# Nanobody edits at the surface of a bacterial esterase

The starting design was a nanobody that sat against the β-strands of a bacterial esterase, mainly through CDR3. None of the binders was made or assayed, so all structures and outcomes are predictions.

Target sequence: MKIWYKGVLCNTGTYRYMGEDKPALYYIYSPDQETMLKAGFVEDHPCLWVKVLTDEEYNEIITILDQMMD

Starting nanobody, numbered sequentially rather than by an antibody scheme: QVQLQESGGGLVQAGGSLRLSCAASGRTSSIEISGWFRQAPGKEREFVATILVSNGNTYYTDSVKGRFTISRDNAKNTVYLQMNSLKPDDTAVYYCAALVVRRVSRYDNRLEYYWGQGTQVTVSS

Predicted structure:
């Protein structure tokens, strides 16, 4: 599912980080780096930008997406 | 699952060349990014090169630009790293990596890296 998050059209997903699955937003491509950094994304390596979500952020995003689909 | 197998490593004199190969097997259609990382003794694993499967765009760490070339043979599910003008500082274990993206639910895509076991490259002065 794609969402707008702080000026980034990104995907929702689960990212495996240090042996644990974490909810995350991600973007595959080489965008404007200033925009990505200001939105709280980290470039894991070129072409992959990831923002690992807190439980609160994840629940908020999922609730919004659920309401939009109703 | 995706399995990755590297080959092509070895010992080479400075200024020489090597070509690394990484054969992918299993559920390879879910690979979005393929790449090479390396780890020298006492250092953290570092990015070397990536290729984006969707459009073929390539990216390199600064220290290898102009010397290394990543490419992909889609028919063989194989990624290559051509390493030219090798320097002693390039000595490391080289790991093939694949980022797999798989849809698991309406709101959830699973991102997971798969790694090869690594191949040693040693560049003597």
């Amino acid at each position: 599912m794609k969402i707008w998050y702080k000026g980034v059209l990104c995907n929702t997903g689960t990212y495996r980080y240090m042996g644990e699955d974490k909810p995350a937003l991600y973007y595959i491509y080489s965008p404007d780096q200033e925009t990505m950094l200001k939105a709280g994304f980290v470039e894991d390596h070129p072409c992959l930008w990831v923002k690992v979500l807190t439980d609160e952020e994840y629940n908020e995003i999922i609730t919004i997406l659920d309401q939009m689909m109703d | 699952q995706v399995q990755l197998q590297e080959s092509g490593g070895g010992l080479v004199q400075a200024g020489g060349s090597l070509r690394l190969s990484c054969a992918a097997s299993g559920r390879t259609s879910s690979i979005e990014i393929s790449g090479w990382f390396r780890q020298a003794p006492g250092k953290e694993r570092e990015f070397v090169a990536t290729i984006l499967v969707s459009n073929g765009n390539t990216y390199y760490t600064d220290s290898v630009k102009g010397r290394f070339t990543i490419s992909r043979d889609n028919a063989k599910n194989t990624v290559y790293l051509q390493m030219n003008s090798l320097k002693p500082d390039d000595t490391a274990v080289y790991y093939c990596a694949a980022l797999v993206v798989r849809r698991v639910s309406r709101y959830d895509n699973r991102l997971e890296y798969y790694w090869g076991q690594g191949t040693q490259v040693t560049v003597s002065s």

In CDR3, the backbone of Asn109 and Leu111 paired with the target strand at Thr14 and Arg16, while Tyr107 reached a target helix at Leu65. CDR1, CDR2 and two framework phenylalanines covered the target's Ile28, His45, Pro46 and Cys47. This design was the first baseline.

## 1. E32K, N109Y, Y113F

The E32K/N109Y/Y113F mutant looked like a wash in predicted binding, and the baseline stood. In CDR1, Lys32 packed on the target's Ile28 as glutamate had. Tyr109 lost the hydrogen bond to the target's Tyr26 but added backbone pairing with Thr12. Phe113, lacking a hydroxyl, gave up bonds to the target's Asp44 and His45. Gains and losses may have cancelled.

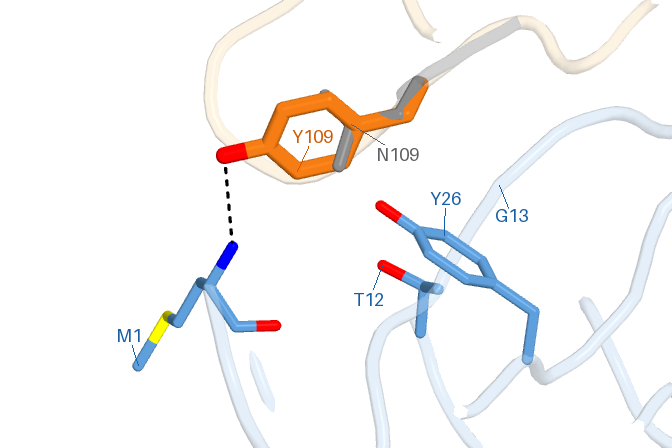
N109Y near the target's Thr12 and Tyr26, with the old side chain gray, the new one orange and target residues blue. These views use one predicted model apiece and draw its polar contacts as dashes; the description keeps to bonds found in a majority of the models.

## 2. L52I, L99P, V101I

L52I, L99P and V101I weakened predicted affinity, and no reliable pose emerged. Leu52 in CDR2 had rested on the target's Ile28 and Leu99 on its Leu48, while Val101 only grazed its Tyr26. Proline restricts the backbone and may have distorted the base of CDR3.

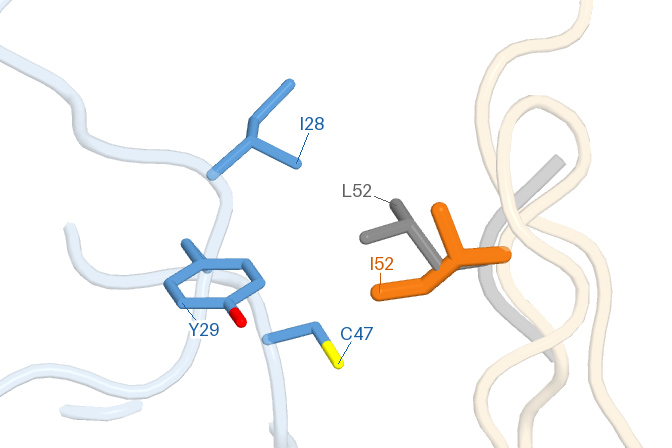
L52I, overlaid on the baseline pose, near the target's Ile28, Tyr29 and Cys47.

## 3. L52I, N109L, L111F

The L52I/N109L/L111F mutant was predicted to associate less readily than the baseline and could not be placed with confidence. Leucine at 109 could not reproduce asparagine's side-chain bond to the target's Tyr26, but that loss was inseparable from the reshaping of the two hydrophobic residues.

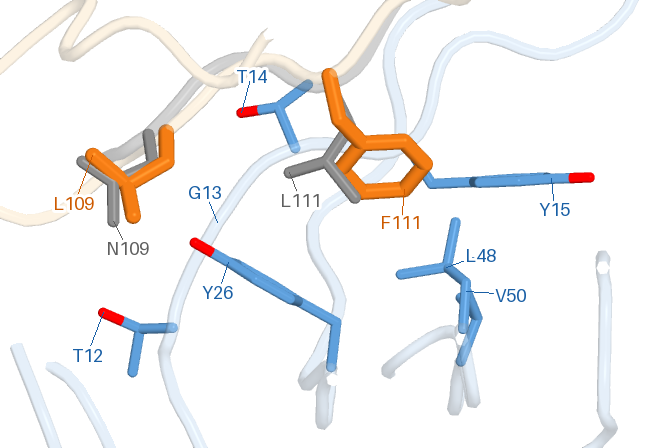
L111F and N109L near the target's Thr14, Tyr15 and Tyr26.

## 4. N57S, R106T, N109I

The N57S/R106T/N109I mutant looked like a step backward in the prediction, and its placement was uncertain. Asn57 in CDR2 had no stable partner, whereas Arg106 had lain against the target's Met69. Isoleucine put a branched, nonpolar group at 109, possibly a poor match beside the target's Tyr26.

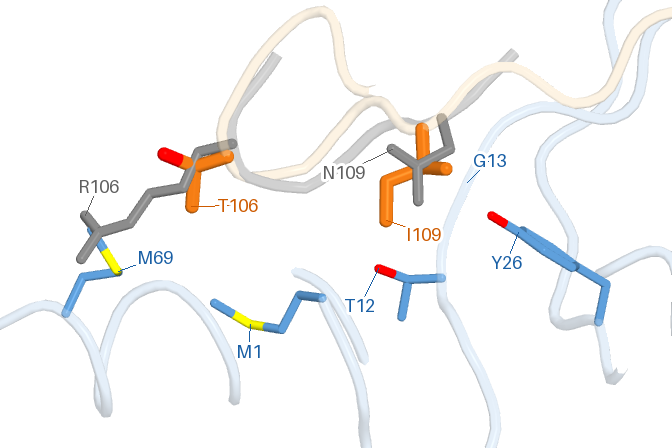
N109I and R106T near the target's Thr12, Tyr26 and Met69.

## 5. L52S, Y107N, L111I

L52S, Y107N and L111I lowered computed affinity and left the pose unresolved. Small polar residues replaced side chains that had covered the target's Ile28 and its Met1, Ile62 and Leu65, probably sacrificing hydrophobic burial at both sites.

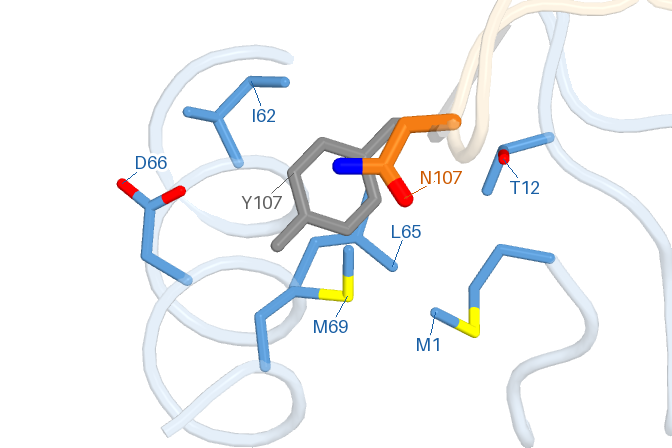
Y107N near the target's Met1, Ile62 and Leu65.

## 6. T50I, Y107K, L111K

The T50I/Y107K/L111K mutant was expected to associate less readily, with no dependable pose. Thr50 in CDR2 had only brushed the target's His45 and Pro46. The lysines brought charge to positions that had packed on the target's Leu65 and Tyr15, where burying it would likely be costly.

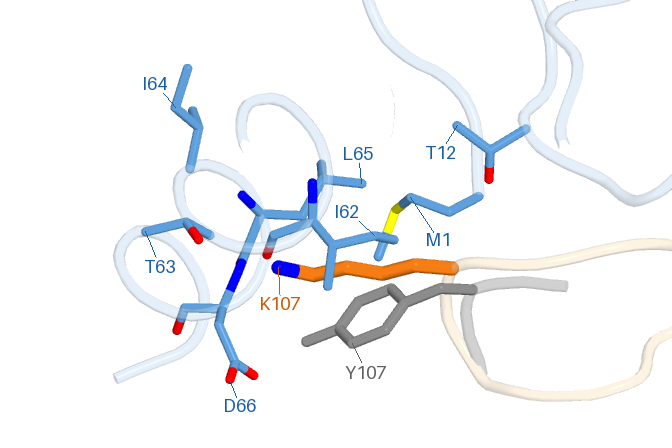
Y107K, overlaid on the baseline pose, near the target's Met1, Leu65 and Asp66.

## 7. N55L, Y107I, N109D

The N55L/Y107I/N109D mutant looked like a large improvement in predicted binding and became the baseline. In CDR2, Leu55 packed on the target's Tyr29, which asparagine had only skimmed. Ile107 kept the target's Met1 and Leu65 but released Ile62 and Asp66. Asp109 held the bond to the target's Tyr26 and extended backbone pairing to Thr12.

Elsewhere, the binder's Tyr59 gained a hydrogen bond to the target's Ser30, and its Arg106 paired with the backbone of Met1. Longer pairing and added hydrophobic cover plausibly helped, though no edit was isolated.

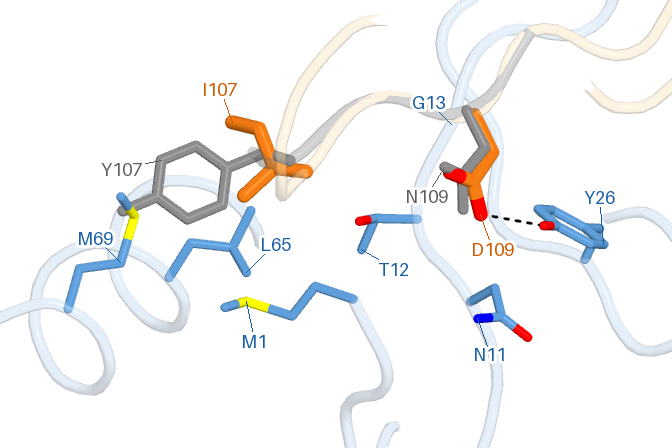
Y107I and N109D near the target's Met1, Thr12, Tyr26 and Leu65.

## 8. I107V, L111Y, Y113W

I107V, L111Y and Y113W reduced predicted affinity. Val107 traded the target's Met1 for Met69. Tyr111 lost packing on the target's Tyr15 and the backbone bond to Arg16, and Trp113 lost Tyr15 and the bonds to Asp44 and His45. The two larger side chains may have loosened the strand pairing.

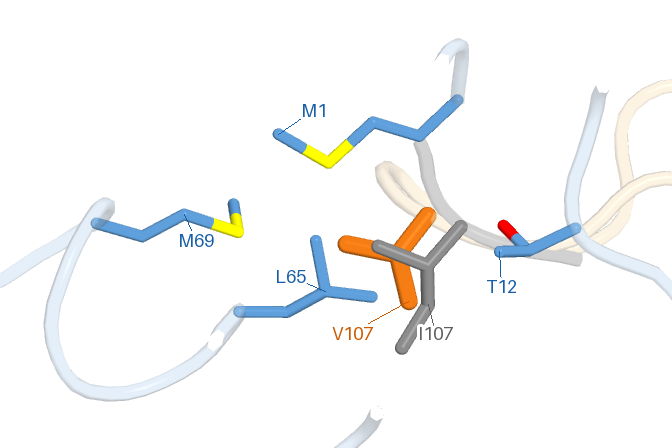
I107V near the target's Met1, Leu65 and Met69.

## 9. Y59V, D109T, Y113T

The Y59V/D109T/Y113T mutant was modelled as associating far less readily and had no convincing pose. The edits removed rings that had lain on the target's Pro46 and His45, along with the carboxylate bonded to its Tyr26. Short branched residues probably could not span those gaps.

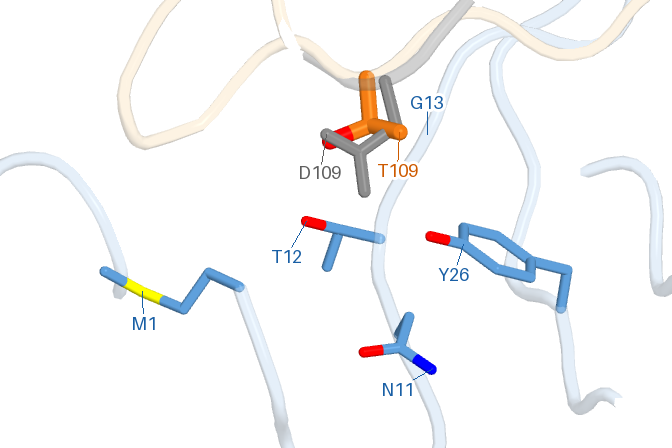
D109T near the target's Thr12, Gly13 and Tyr26.

## 10. I33V, Y59N, E112T

The I33V/Y59N/E112T mutant looked like a setback in the prediction. Val33 in CDR1 retreated from the target's Ile28 and His45, and Asn59 lost the bond to its Ser30 and most packing. Thr112 gave up the salt bridge to the target's Arg16. All three shorter side chains seemed to lack reach.

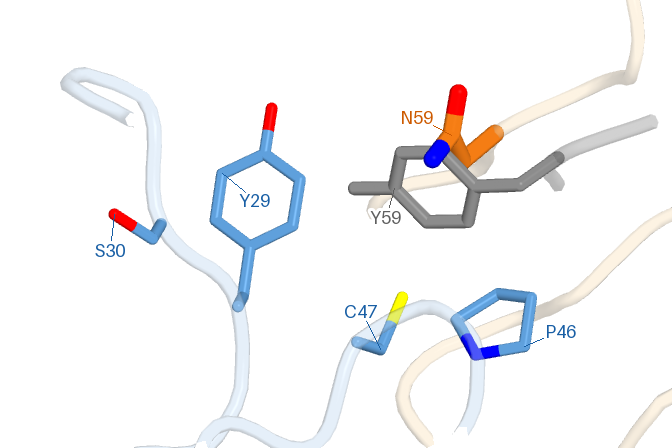
Y59N near the target's Ser30, Pro46 and Cys47.

## 11. I107V, D108E, L111I

I107V, D108E and L111I weakened computed affinity. Val107 and Ile111 kept their predecessors' partners. The longer Glu108 still bonded to the target's Thr14, but no longer to its backbone, and the binder's Arg106 lost its pairing with Met1. These losses may have accounted for the decline.

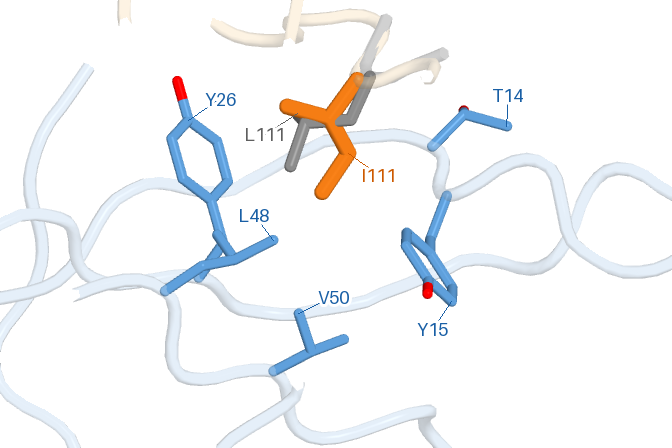
L111I near the target's Tyr15, Tyr26 and Leu48.

## 12. I33L, N57S, D108P

The I33L/N57S/D108P mutant was predicted to associate less readily. Leu33 exchanged the target's His45 for Cys47, and Ser57 remained peripheral. Pro108 packed on the target's Gly13 but made neither bond to Thr14. Binder residues 106 and 107 also lost their backbone bonds, suggesting that proline disturbed the loop.

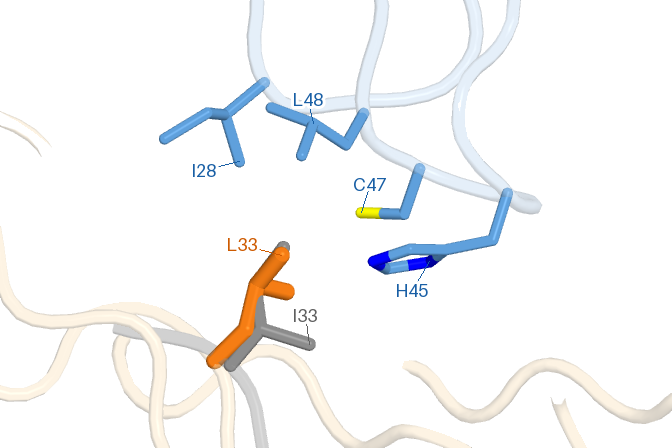
I33L near the target's Ile28, His45 and Cys47.

## 13. Y59E, L99Y, I107N

The Y59E/L99Y/I107N mutant looked like a large step backward in predicted binding and lacked a trustworthy pose. Glu59 and Asn107 were polar replacements for residues that had covered the target's Pro46 and Leu65. Tyr99 may also have crowded the target's Leu48.

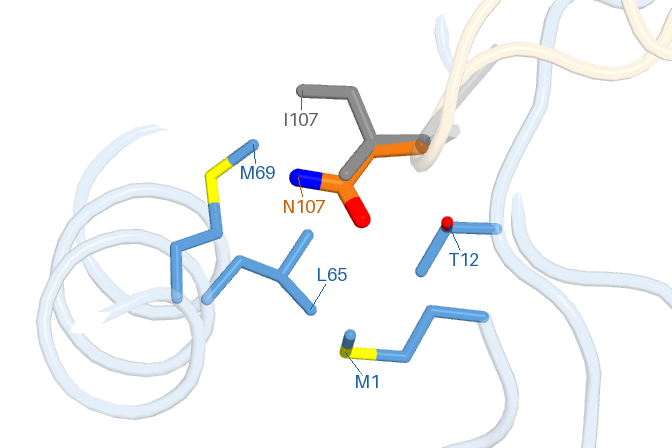
I107N near the target's Met1, Leu65 and Met69.

## 14. Y59W, D108T, L111V

Y59W, D108T and L111V diminished predicted affinity. Trp59 retained tyrosine's contacts and added the target's Tyr29, while Val111 kept leucine's partners. Thr108 lost both hydrogen bonds to the target's Thr14, a plausible cause, although the smaller Val111 may also have packed less fully.

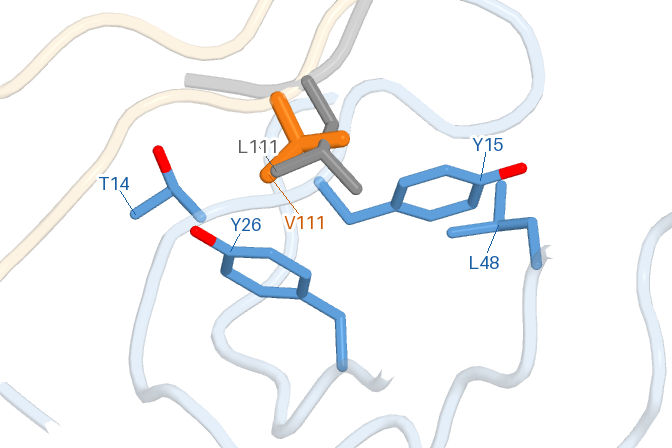
L111V near the target's Tyr15, Tyr26 and Leu48.

## 15. L55M, R106Y, D109A

The L55M/R106Y/D109A mutant was expected to associate far less readily, and its position was undetermined. Met55 stayed hydrophobic, while Tyr106 put a ring where arginine had paired with the target's Met1. Alanine removed both the bonding group and most of the bulk facing the target's Tyr26, which may have mattered most.

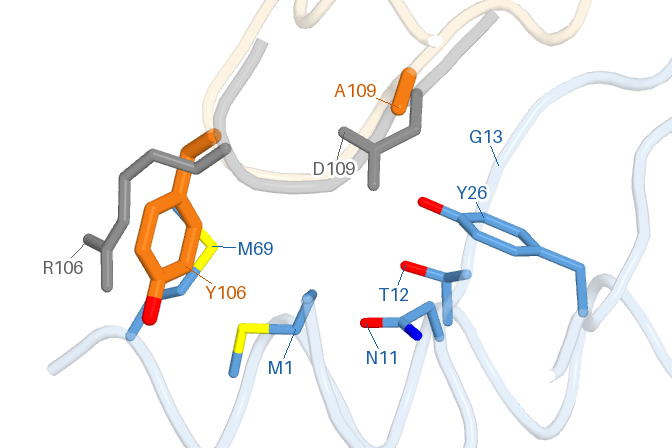
D109A and R106Y near the target's Met1, Thr12 and Tyr26.

## 16. Y59D, R106E, D108Y

The Y59D/R106E/D108Y mutant looked like a major setback in the prediction, with no settled pose. Asp59 removed the ring from the target's Pro46 and Cys47, and Glu106 reversed a charge. Tyr108 was probably too long to reproduce aspartate's bonds to the target's Thr14.

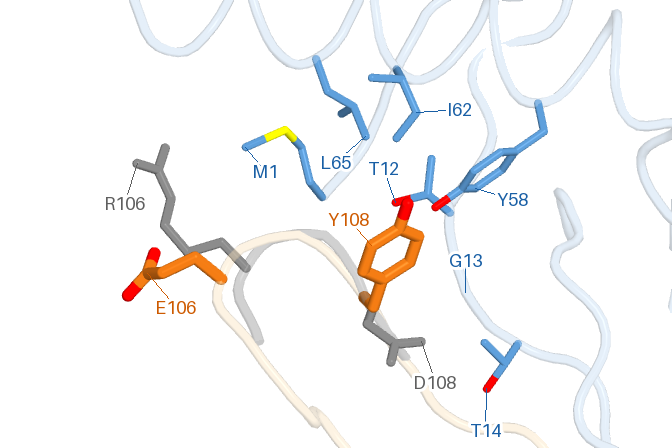
D108Y and R106E near the target's Met1, Gly13 and Thr14.

## 17. S30D, I107Y, Y113F

S30D, I107Y and Y113F improved predicted affinity and were carried forward. The binder's Asp30 in CDR1, like serine before it, had no lasting contact. The restored Tyr107 added the target's Met69 to Met1 and Leu65. Phe113 lost its hydrogen bonds and the target's Tyr15 but still packed on His45 and Leu48, and the binder's Thr50 now bonded to His45. Broader helix coverage and this replacement bond may have contributed.

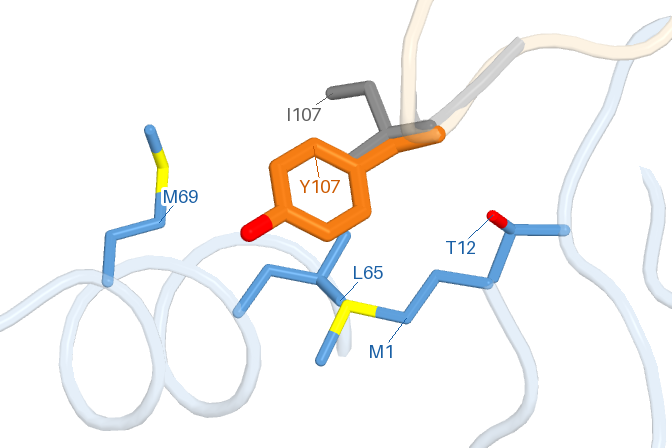
I107Y near the target's Met1, Leu65 and Met69.

## 18. D108N, R110Y, L111F

The D108N/R110Y/L111F mutant was predicted to associate more readily and became the baseline. Asn108, similar in shape to aspartate, kept both bonds to the target's Thr14 and packed on Gly13. Tyr110 packed against and hydrogen-bonded to the target's Arg16 and Asp21, without setting one positive charge beside another.

Phe111 preserved the strand pairing and extended its packing to the target's Thr14, Ala24 and Val50, apparently filling a hydrophobic recess. Its appearance in the weaker mutant 3 may therefore have reflected the accompanying edits.

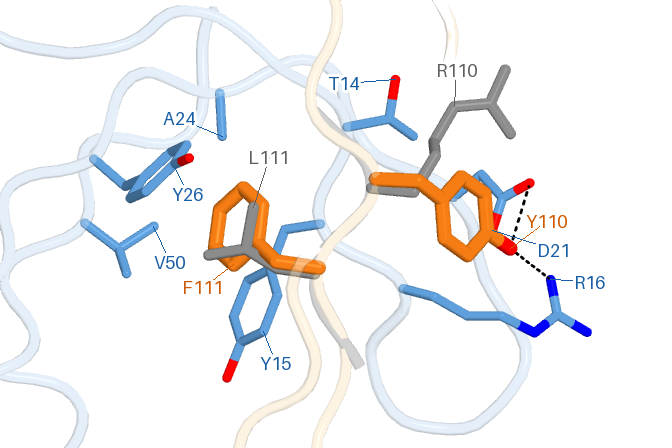
L111F and R110Y near the target's Arg16, Asp21, Ala24 and Val50.

## 19. L52I, N57H, D109V

The L52I/N57H/D109V mutant looked like a large step backward in predicted binding. Ile52 added the target's Ile28 and His57 made no stable contact, while the binder's Leu55 came off Tyr29. Val109 lost all contact with the target's Tyr26 and the backbone bond to Thr12, suggesting that the central pairing had frayed.

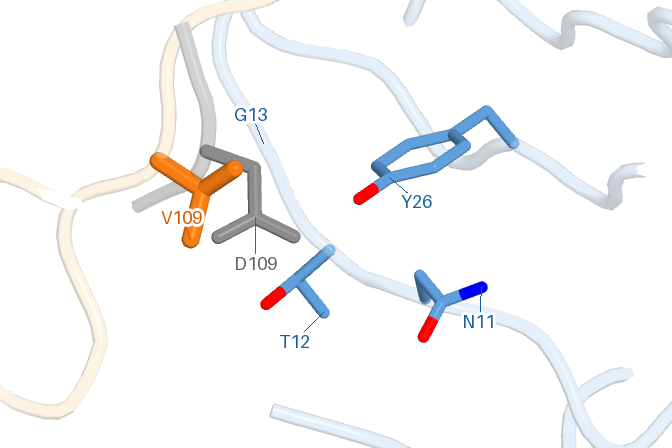
D109V near the target's Thr12, Gly13 and Tyr26.

## The best design and what the target favored

Mutant 18 was the best design, with a confidently modelled interface and far better predicted binding than the start. It carried S30D, N55L, D108N, N109D, R110Y, L111F and Y113F.

Final sequence: QVQLQESGGGLVQAGGSLRLSCAASGRTSDIEISGWFRQAPGKEREFVATILVSLGNTYYTDSVKGRFTISRDNAKNTVYLQMNSLKPDDTAVYYCAALVVRRVSRYNDYFEFYWGQGTQVTVSS

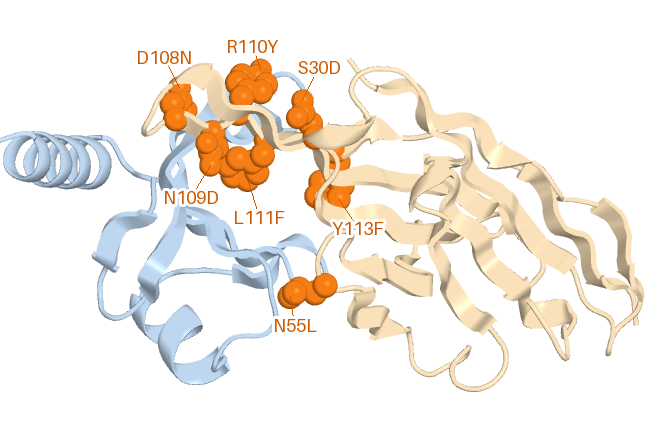
The final complex, with the target pale blue, the binder pale orange and side chains differing from the start as orange spheres.

Because edits came in groups, the preferences at each position are inferences. The predictions favored a CDR3 paired with the target strand from Thr12 to Arg16. Along the binder, that meant tyrosine or isoleucine at 107 against the target's Met1 and Leu65, aspartate or asparagine at 108 for Thr14, and aspartate at 109 for Tyr26. Beyond these, they favored Tyr110 across the target's Arg16 and Asp21, Phe111 in the recess by Val50, Glu112 opposite Arg16, and an aromatic ring at 113 on His45 and Leu48. In CDR2, they favored Leu55 on the target's Tyr29 and Tyr59 by its Ser30 and Cys47.

The predictions disfavored designs with proline at 99 or 108, short side chains at 59, asparagine or lysine at 107, or aliphatic residues or threonine at 109.